User: The target is a DUF5615 domain-containing protein from Jiangella.

Target sequence: MKFLLDENISHRLCPSLKAAGHDAVHVSEIGLASTDDSVIVARALADGSVVVSCDHDFVQLLYASGASMPSLLLTREVDTLTSTELAELICPRCRASSRNSWMPGPIATLTPDRVRVRPLPLRPITSGTTR

Starting minibinder: PSLMDLAYKAFDIAREIRRRYGLSGPPEITVRRRRGRLTATFRFEDDDDEYYFEYDADSGRLRRIRRRR

The predicted pose of the binder on its target:
Amino acid sequence: MKFLLDENISHRLCPSLKAAGHDAVHVSEIGLASTDDSVIVARALADGSVVVSCDHDFVQLLYASGASMPSLLLTREVDTLTSTELAELICPRCRASSRNSWMPGPIATLTPDRVRVRPLPLRPITSGTTR
Amino acid sequence: PSLMDLAYKAFDIAREIRRRYGLSGPPEITVRRRRGRLTATFRFEDDDDEYYFEYDADSGRLRRIRRRR
């Protein structure tokens, strides 16, 4: 997988994810530190990256735009983990089979003992209910 | 197995639940480790109804949980 780490994620997670066999880049490495969330989302979409952040504002941005991509991995309650431990928790070894496997696009919230997956709203089912 | 390994598998399980019970739409999925036990719960919404299922990764058993309005 490819990961784009937001500024509020330790840059030390990058080498830990790379050691686990993934591609990872921190926004500070590509000149996107202190940049609007919408720019970070656009970059992740262009690169096919999963955005990693602890900031809830990305959820609101995706809902407001009605986007189904990119995928978003939110971390919570991970302050006590080392970067190696957090990379192990994330541990996306591979996608399962390509036809019926998990597809990028949902929002996943990850804590040390739980992951919650929510589908992205692709279009309004009842306009005026969820702006 | 990790939380994320079960989370990936849970998408296939959710598809089978939809087929078996005639449910539509993607569920909200929660994968949780408690006392070393790894479980996935699935919350499906249909108009006025909610349907809950639980998969236990150790036993491989899927059960319906009748909860909520």
């Amino acid at each position: 997988m490819k990961f784009l780490l937001d500024e509020n994620i330790s840059h030390r997670l990058c080498p830990s994810l790379k050691a686990a066999g993934h591609d990872a880049v921190h926004v500070s490495e590509i000149g996107l530190a202190s940049t609007d969330d919408s720019v970070i989302v656009a970059r992740a979409l262009a690169d096919g990256s999963v955005v990693v952040s602890c900031d809830h504002d990305f959820v609101q941005l995706l809902y407001a735009s009605g986007a189904s991509m990119p995928s978003l991995l939110l971390t919570r309650e991970v302050d006590t983990l080392t970067s190696t431990e957090l990379a192990e928790l994330i541990c996306p070894r591979c996608r399962a089979s390509s036809r019926n496997s998990w597809m990028p696009g949902p929002i996943a919230t990850l804590t040390p003992d739980r992951v919650r997956v929510r589908p992205l709203p692709l279009r309004p089912i009842t306009s005026g209910t969820t702006r | 197995p990790s939380l994320m390994d079960l989370a990936y598998k849970a998408f296939d399980i959710a598809r089978e639940i939809r087929r078996r019970y005639g449910l539509s739409g993607p569920p909200e999925i929660t994968v949780r480790r408690r006392r070393g036990r790894l479980t996935a719960t699935f919350r499906f919404e249909d108009d006025d109804d909610e349907y809950y299922f639980e998969y236990d990764a150790d036993s491989g058993r899927l059960r319906r949980i009748r909860r909520r309005r």

Expert: Every structure and outcome here is a computed prediction, untested by experiment.

User: F11M/T30I/V31A/R43H in the binder: good idea or bad idea? Helix residue F11 rests on target W102. In the first strand, T30 touches target R114 and V31 pairs backbones with target V115. R43 has no lasting contact.

Expert: Good idea; predicted affinity rises, so this variant becomes the reference for comparison. Both strand contacts persist, M11 grazes target W102 and P106, and H43 stays uninvolved. Binder A7 now reaches target V115, perhaps because smaller side chains let the helix settle closer, but no single swap can take the credit.

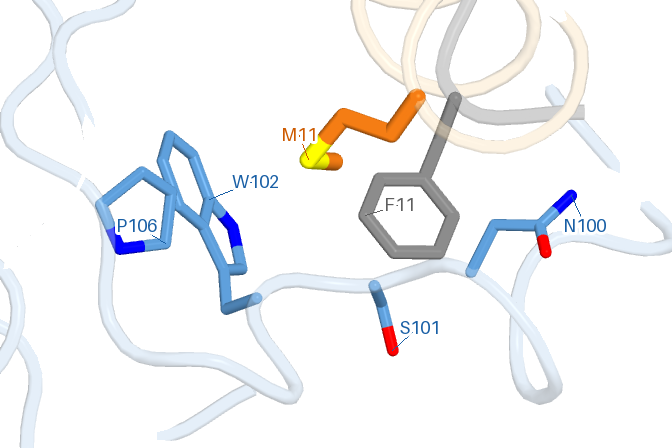
F11M near target W102 and P106, with the old side chain gray, the new one orange and target residues blue. Dashes in these pictures mark polar contacts in a single prediction; the text counts only contacts that most of the models share.

User: Describe how S2Q/E28L/A31P binds compared with the reference. S2 brushes target P92, strand residue E28 forms a salt bridge with target R116, and A31 pairs with target V115.

Expert: It is predicted to bind far more weakly, with no reliable placement on the target. Proline lacks the amide hydrogen used in strand pairing and leucine cannot form a salt bridge, so either could be responsible.

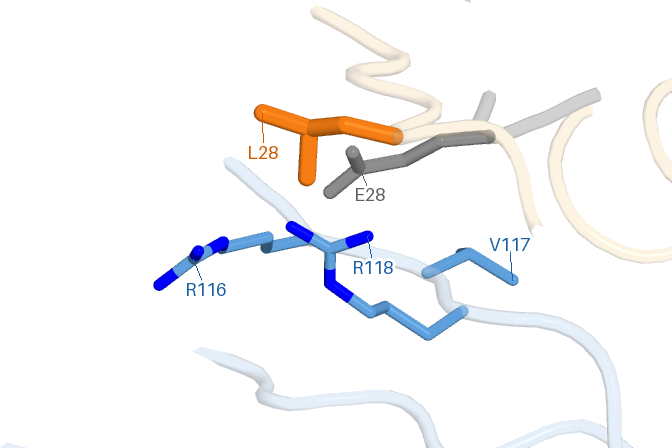
E28L beside target R116, V117 and R118.

User: Does M4L/R15A/I29D/I30L hurt binding? On the helix, M4 nestles against target I90, W102 and V115, while R15 skims target N100. I29 pairs backbones with target V117, and I30 touches target R114.

Expert: Yes, predicted binding suffers badly, and no convincing complex emerges. I29D is a plausible culprit, since aspartate favors strands poorly and brings charge to a nonpolar position, but the other swaps may contribute.

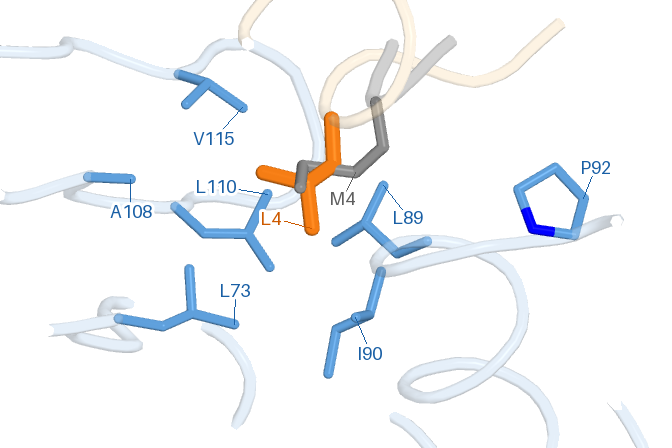
M4L among target L73, I90, P92 and V115.

User: True or false: A31K/E45S strengthens binding. A31 hydrogen-bonds to the backbone of target V115, and E45, on the second strand, forms a salt bridge with target R123.

Expert: False; modelled binding gets much weaker, leaving the binder's position uncertain. A long, charged lysine may not fit where the strands meet, though its effect can't be separated from that of E45S.

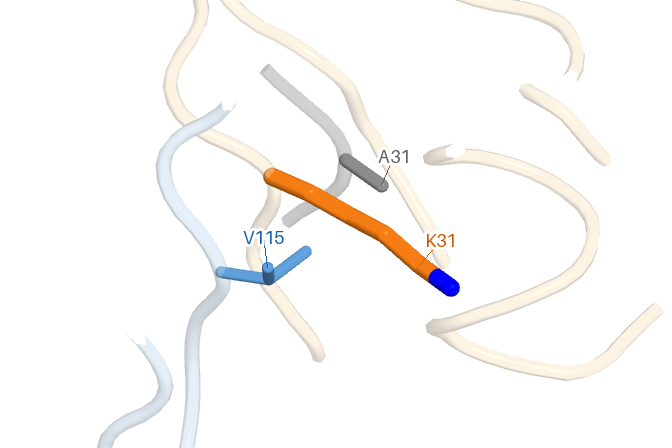
A31K next to target V115.

User: I'm tempted to drop L3G/A31G/E45Y from the panel. Would that mean missing a better binder? L3, early in the helix, leans on target D113 and R114, while A31 and E45 contact target V115 and R123 as before.

Expert: No, drop it; predicted binding declines steeply, with no trustworthy docking. Glycine offers no side chain for packing and loosens both helices and strands, which may undermine two anchoring points at once.

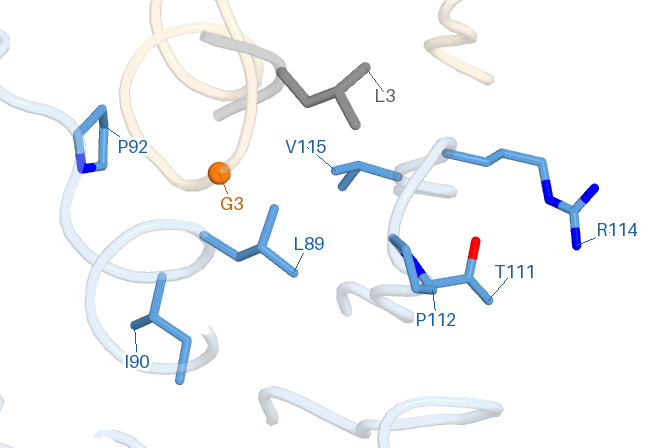
L3G near target P112, R114 and V115, with the variant laid onto the earlier design's pose.

User: Can you tell me whether E28R/R32M improves or worsens binding? E28 lies against target R116 and R118, bridging to the former. R32, on the same strand, sits near the like-charged target R114.

Expert: Worsens it, the model says. M32 settles against target R114, removing one pairing of like charges, but R28 creates another with target R118. Trading attraction for repulsion there probably outweighs any relief.

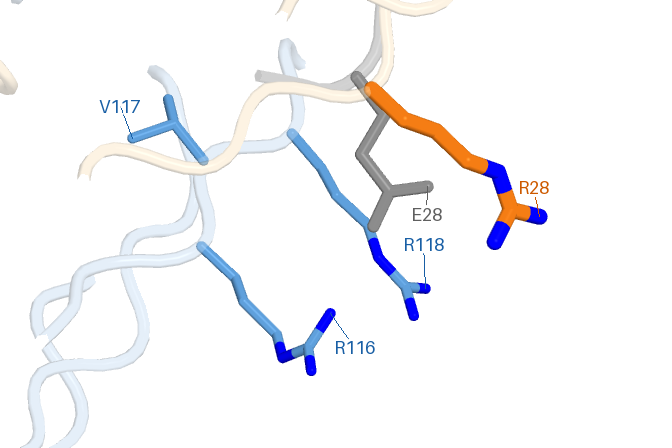
E28R facing target R116 and R118.

User: L3N/M11E/P26I: good idea or bad idea? L3 touches target D113 and R114, M11 grazes target W102 and P106, and loop residue P26 rests on target P119.

Expert: Bad idea; predicted binding drops. N3 hydrogen-bonds to the backbone of target D113 and touches target V115, while binder R33 loses its own backbone bond to D113. E11 makes no lasting contact, and I26 still meets target P119. More polar helix residues may suit this surface poorly and disturb the end of the strand pairing.

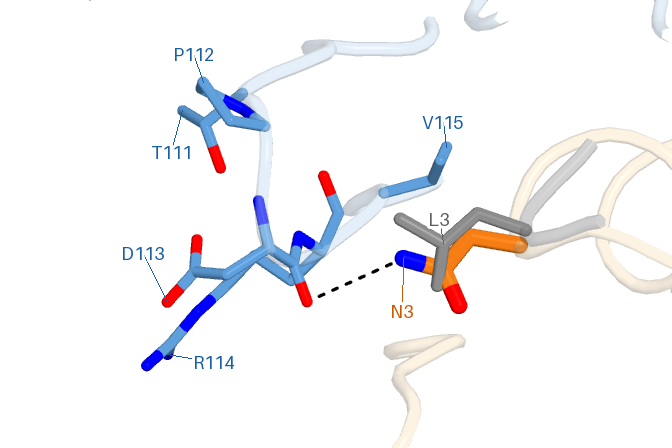
L3N beside target D113, R114 and V115.

User: Describe how S2N/Y8M binds compared with the reference. S2, just before the helix, brushes target P92, and helix residue Y8 lies against target W102.

Expert: It is predicted to bind more tightly and becomes the reference. N2 hydrogen-bonds to the backbones of target E88 and C91 and touches target R93, while M8 contacts target P92 and W102. The binder shifts, its D5 bonding to the backbone of target C94 and its E28 gaining a salt bridge to target R118. Asparagine's amide may anchor the helix tip, and losing the bulky ring may allow the move.

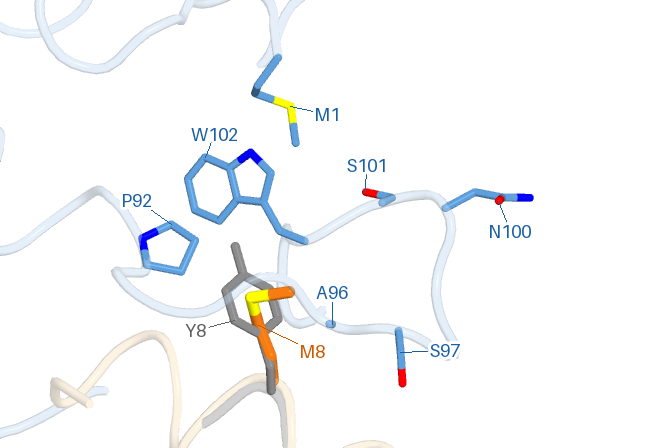
Y8M near target P92 and W102.

User: Does L3K/E28Y/R33H hurt binding? L3 leans on target D113 and R114, E28 bridges to target R116 and R118, and R33 pairs backbones with target D113.

Expert: Yes, severely, in the prediction. K3 adds a hydrogen bond to the backbone of target P112, but Y28 merely rests on target R118 and H33 hardly reaches target D113. Losing the salt bridges and fraying the strand's end probably cost more than lysine gains.

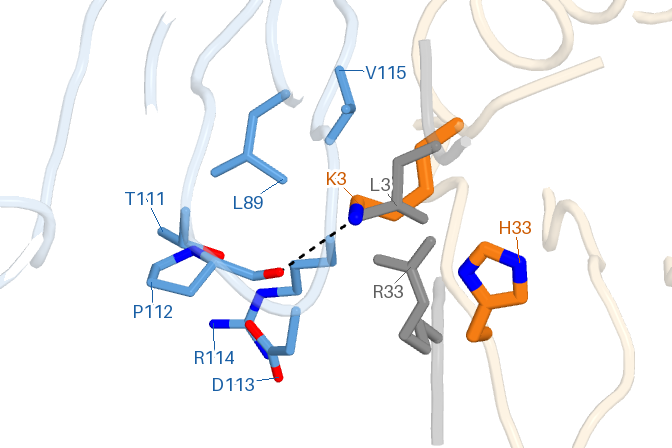
L3K and R33H around target P112, D113 and R114.

User: True or false: M11L/R67W strengthens binding. M11 now touches target P104, while R67, in the tail, has no lasting contact.

Expert: False; predicted binding is essentially unchanged, so the reference stays. Neither new residue engages the target steadily, suggesting that the contact at position 11 contributes little.

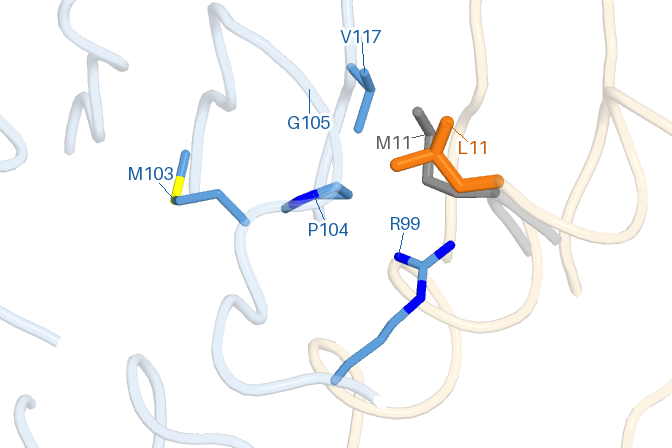
M11L near target M103, P104 and G105.

User: I'm tempted to drop N2S/M8F/P26E/I30T. Would I miss a better binder? N2 bonds to target E88 and C91, M8 touches target P92 and W102, P26 meets target P119, and I30 spans target R114 and R116.

Expert: No, drop it; computed binding declines. S2 touches target P92 but lacks asparagine's hydrogen bonds, and F8 lies along target W102, M103 and P104. E26 keeps target P119, while T30 retains only target R114. Binder E28 also loses its bridge to target R118. Undoing the helix-tip anchor is a likely cause, though not an isolated one.

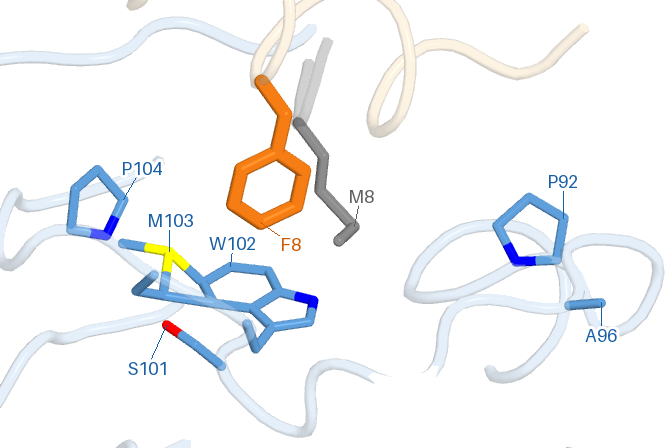
M8F alongside target W102, M103 and P104.

User: Can you tell me whether M8A/I29M/R33K/R67N improves or worsens binding? M8 contacts target P92 and W102, I29 and R33 pair backbones with target V117 and D113, and R67 has no stable partner.

Expert: Neither; the prediction looks neutral, and the reference stands. Both backbone pairings survive, and M29 adds packing against target V117. A8 only skims target W102 and P104, and binder E28's bridge to target R118 disappears. Those contacts seem dispensable, unless M29 compensates.

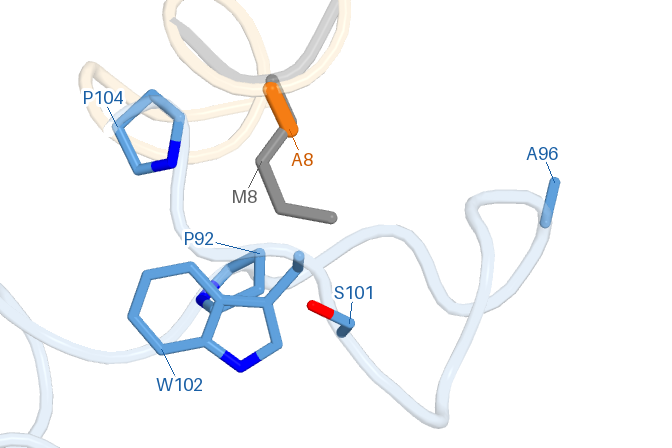
M8A near target P92, W102 and P104.

User: L3F/D12T: good idea or bad idea? L3 sits against target D113 and R114, and helix residue D12 has no steady partner.

Expert: Bad idea; modelled binding drops. T12 stays uninvolved, while F3 spreads onto target L89, L110, P112 and V115. Despite that wider reach, binder N2 loses its contact with target R93 and binder A7 leaves target V115. The ring may wedge the helix out of place.

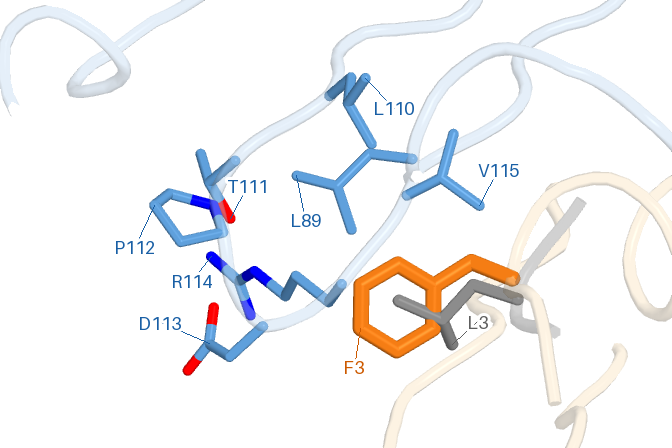
L3F among target L89, L110, P112 and V115.

User: Describe how M4S/E28V binds compared with the reference. M4 is tucked among target I90, P92, W102 and P104, and E28 bridges to target R116 and R118.

Expert: Far more weakly, according to the prediction. S4 hydrogen-bonds to the backbones of target E88 and L89, while binder N2 loses its own bonds. V28 touches both target arginines but cannot offset their charge. Vacating a hydrophobic patch and losing the salt bridges probably both matter.

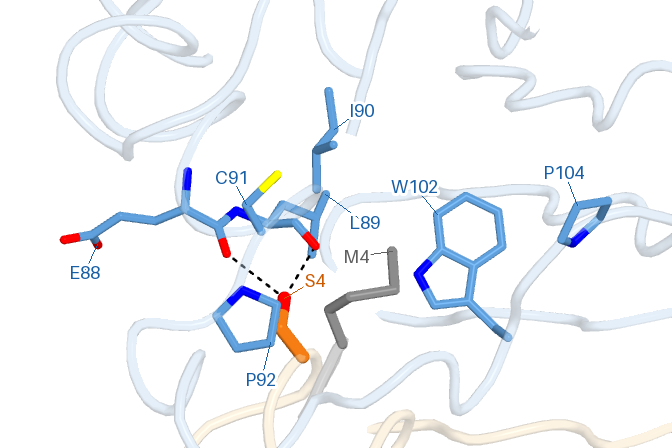
M4S near target E88, L89, I90 and W102.

User: Does D12R/E45V/D48G hurt binding? D12 and loop residue D48 make no lasting contacts, and E45 now just brushes target T126.

Expert: No, it is predicted to help, and this becomes the reference. R12 and G48 stay uninvolved, while V45 grazes target R123. Binder E28 trades its bridge with target R118 for one with R123. Removing a neighboring acid may free that arginine for E28, but the contacts don't clearly explain the gain.

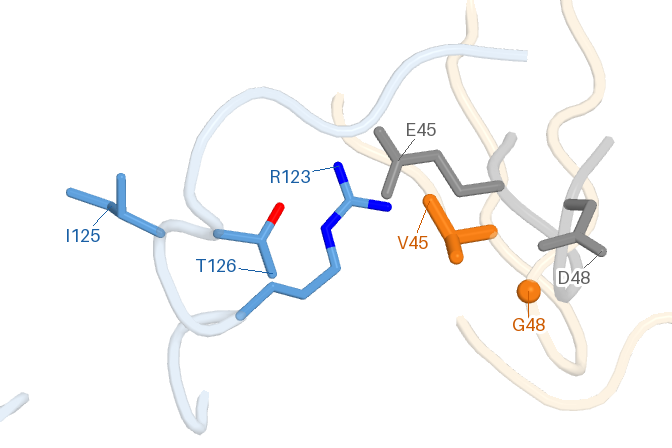
E45V and D48G, with target R123, I125 and T126.

User: True or false: P26E/E54R strengthens binding. P26 rests on target P119, and E54, on the third strand, has no steady contact.

Expert: False; computed binding holds steady, and the reference is kept. E26 still meets target P119 and R54 remains uninvolved, so this loop contact apparently doesn't require proline.

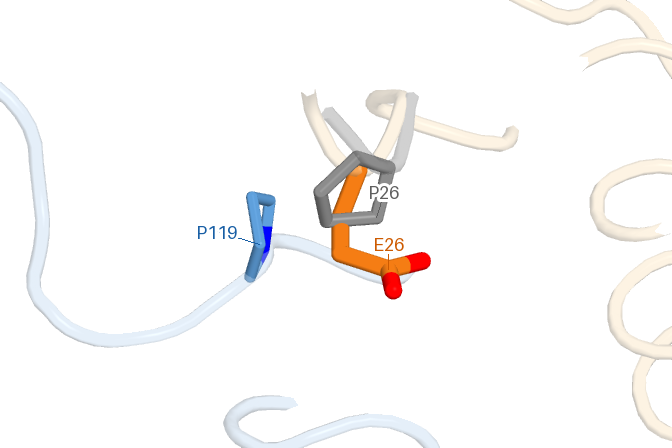
P26E next to target P119.

User: Which design comes out best, and what does this target want?

Expert: The best carries F11M/T30I/V31A/R43H, S2N/Y8M and D12R/E45V/D48G. It has a confidently modelled interface and is predicted to bind far better than the start.

Final sequence: PNLMDLAMKAMRIAREIRRRYGLSGPPEIIARRRRGRLTATFHFVDDGDEYYFEYDADSGRLRRIRRRR

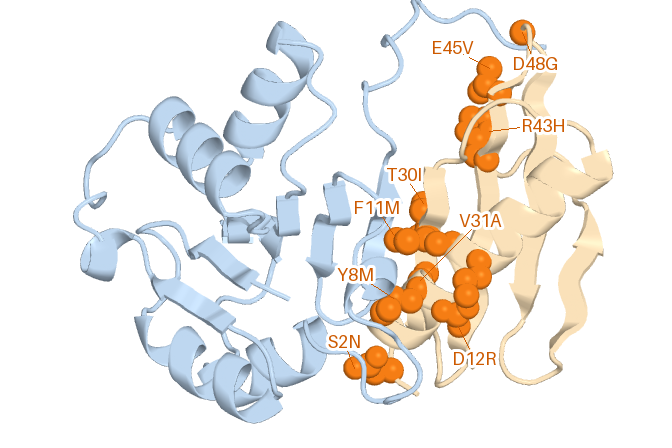
The final complex, with the target pale blue, the binder pale orange and side chains that differ from the start as orange spheres.

The swaps come in groups, so individual preferences are inferences. The predictions favor a binder strand whose positions 29, 31 and 33 pair backbones with target V117, V115 and D113. That strand does best with isoleucine or methionine at 29, isoleucine at 30, alanine at 31, and glutamate at 28 facing target R116 and nearby arginines.

Around the helix, they favor N2 and D5 for hydrogen bonds to the target backbone at E88, C91, R93 and C94. They also favor a medium-sized hydrophobic L3 beside target D113 and R114, and a flexible M4 against target I90, P92 and W102. Binder position 8 accepts methionine or alanine, 11 accepts methionine or leucine, and 26 and 67 look tolerant.

The predictions argue against giving up the acid at binder position 28, replacing L3 or M4, putting aspartate at 29, or putting proline, glycine or lysine at 31.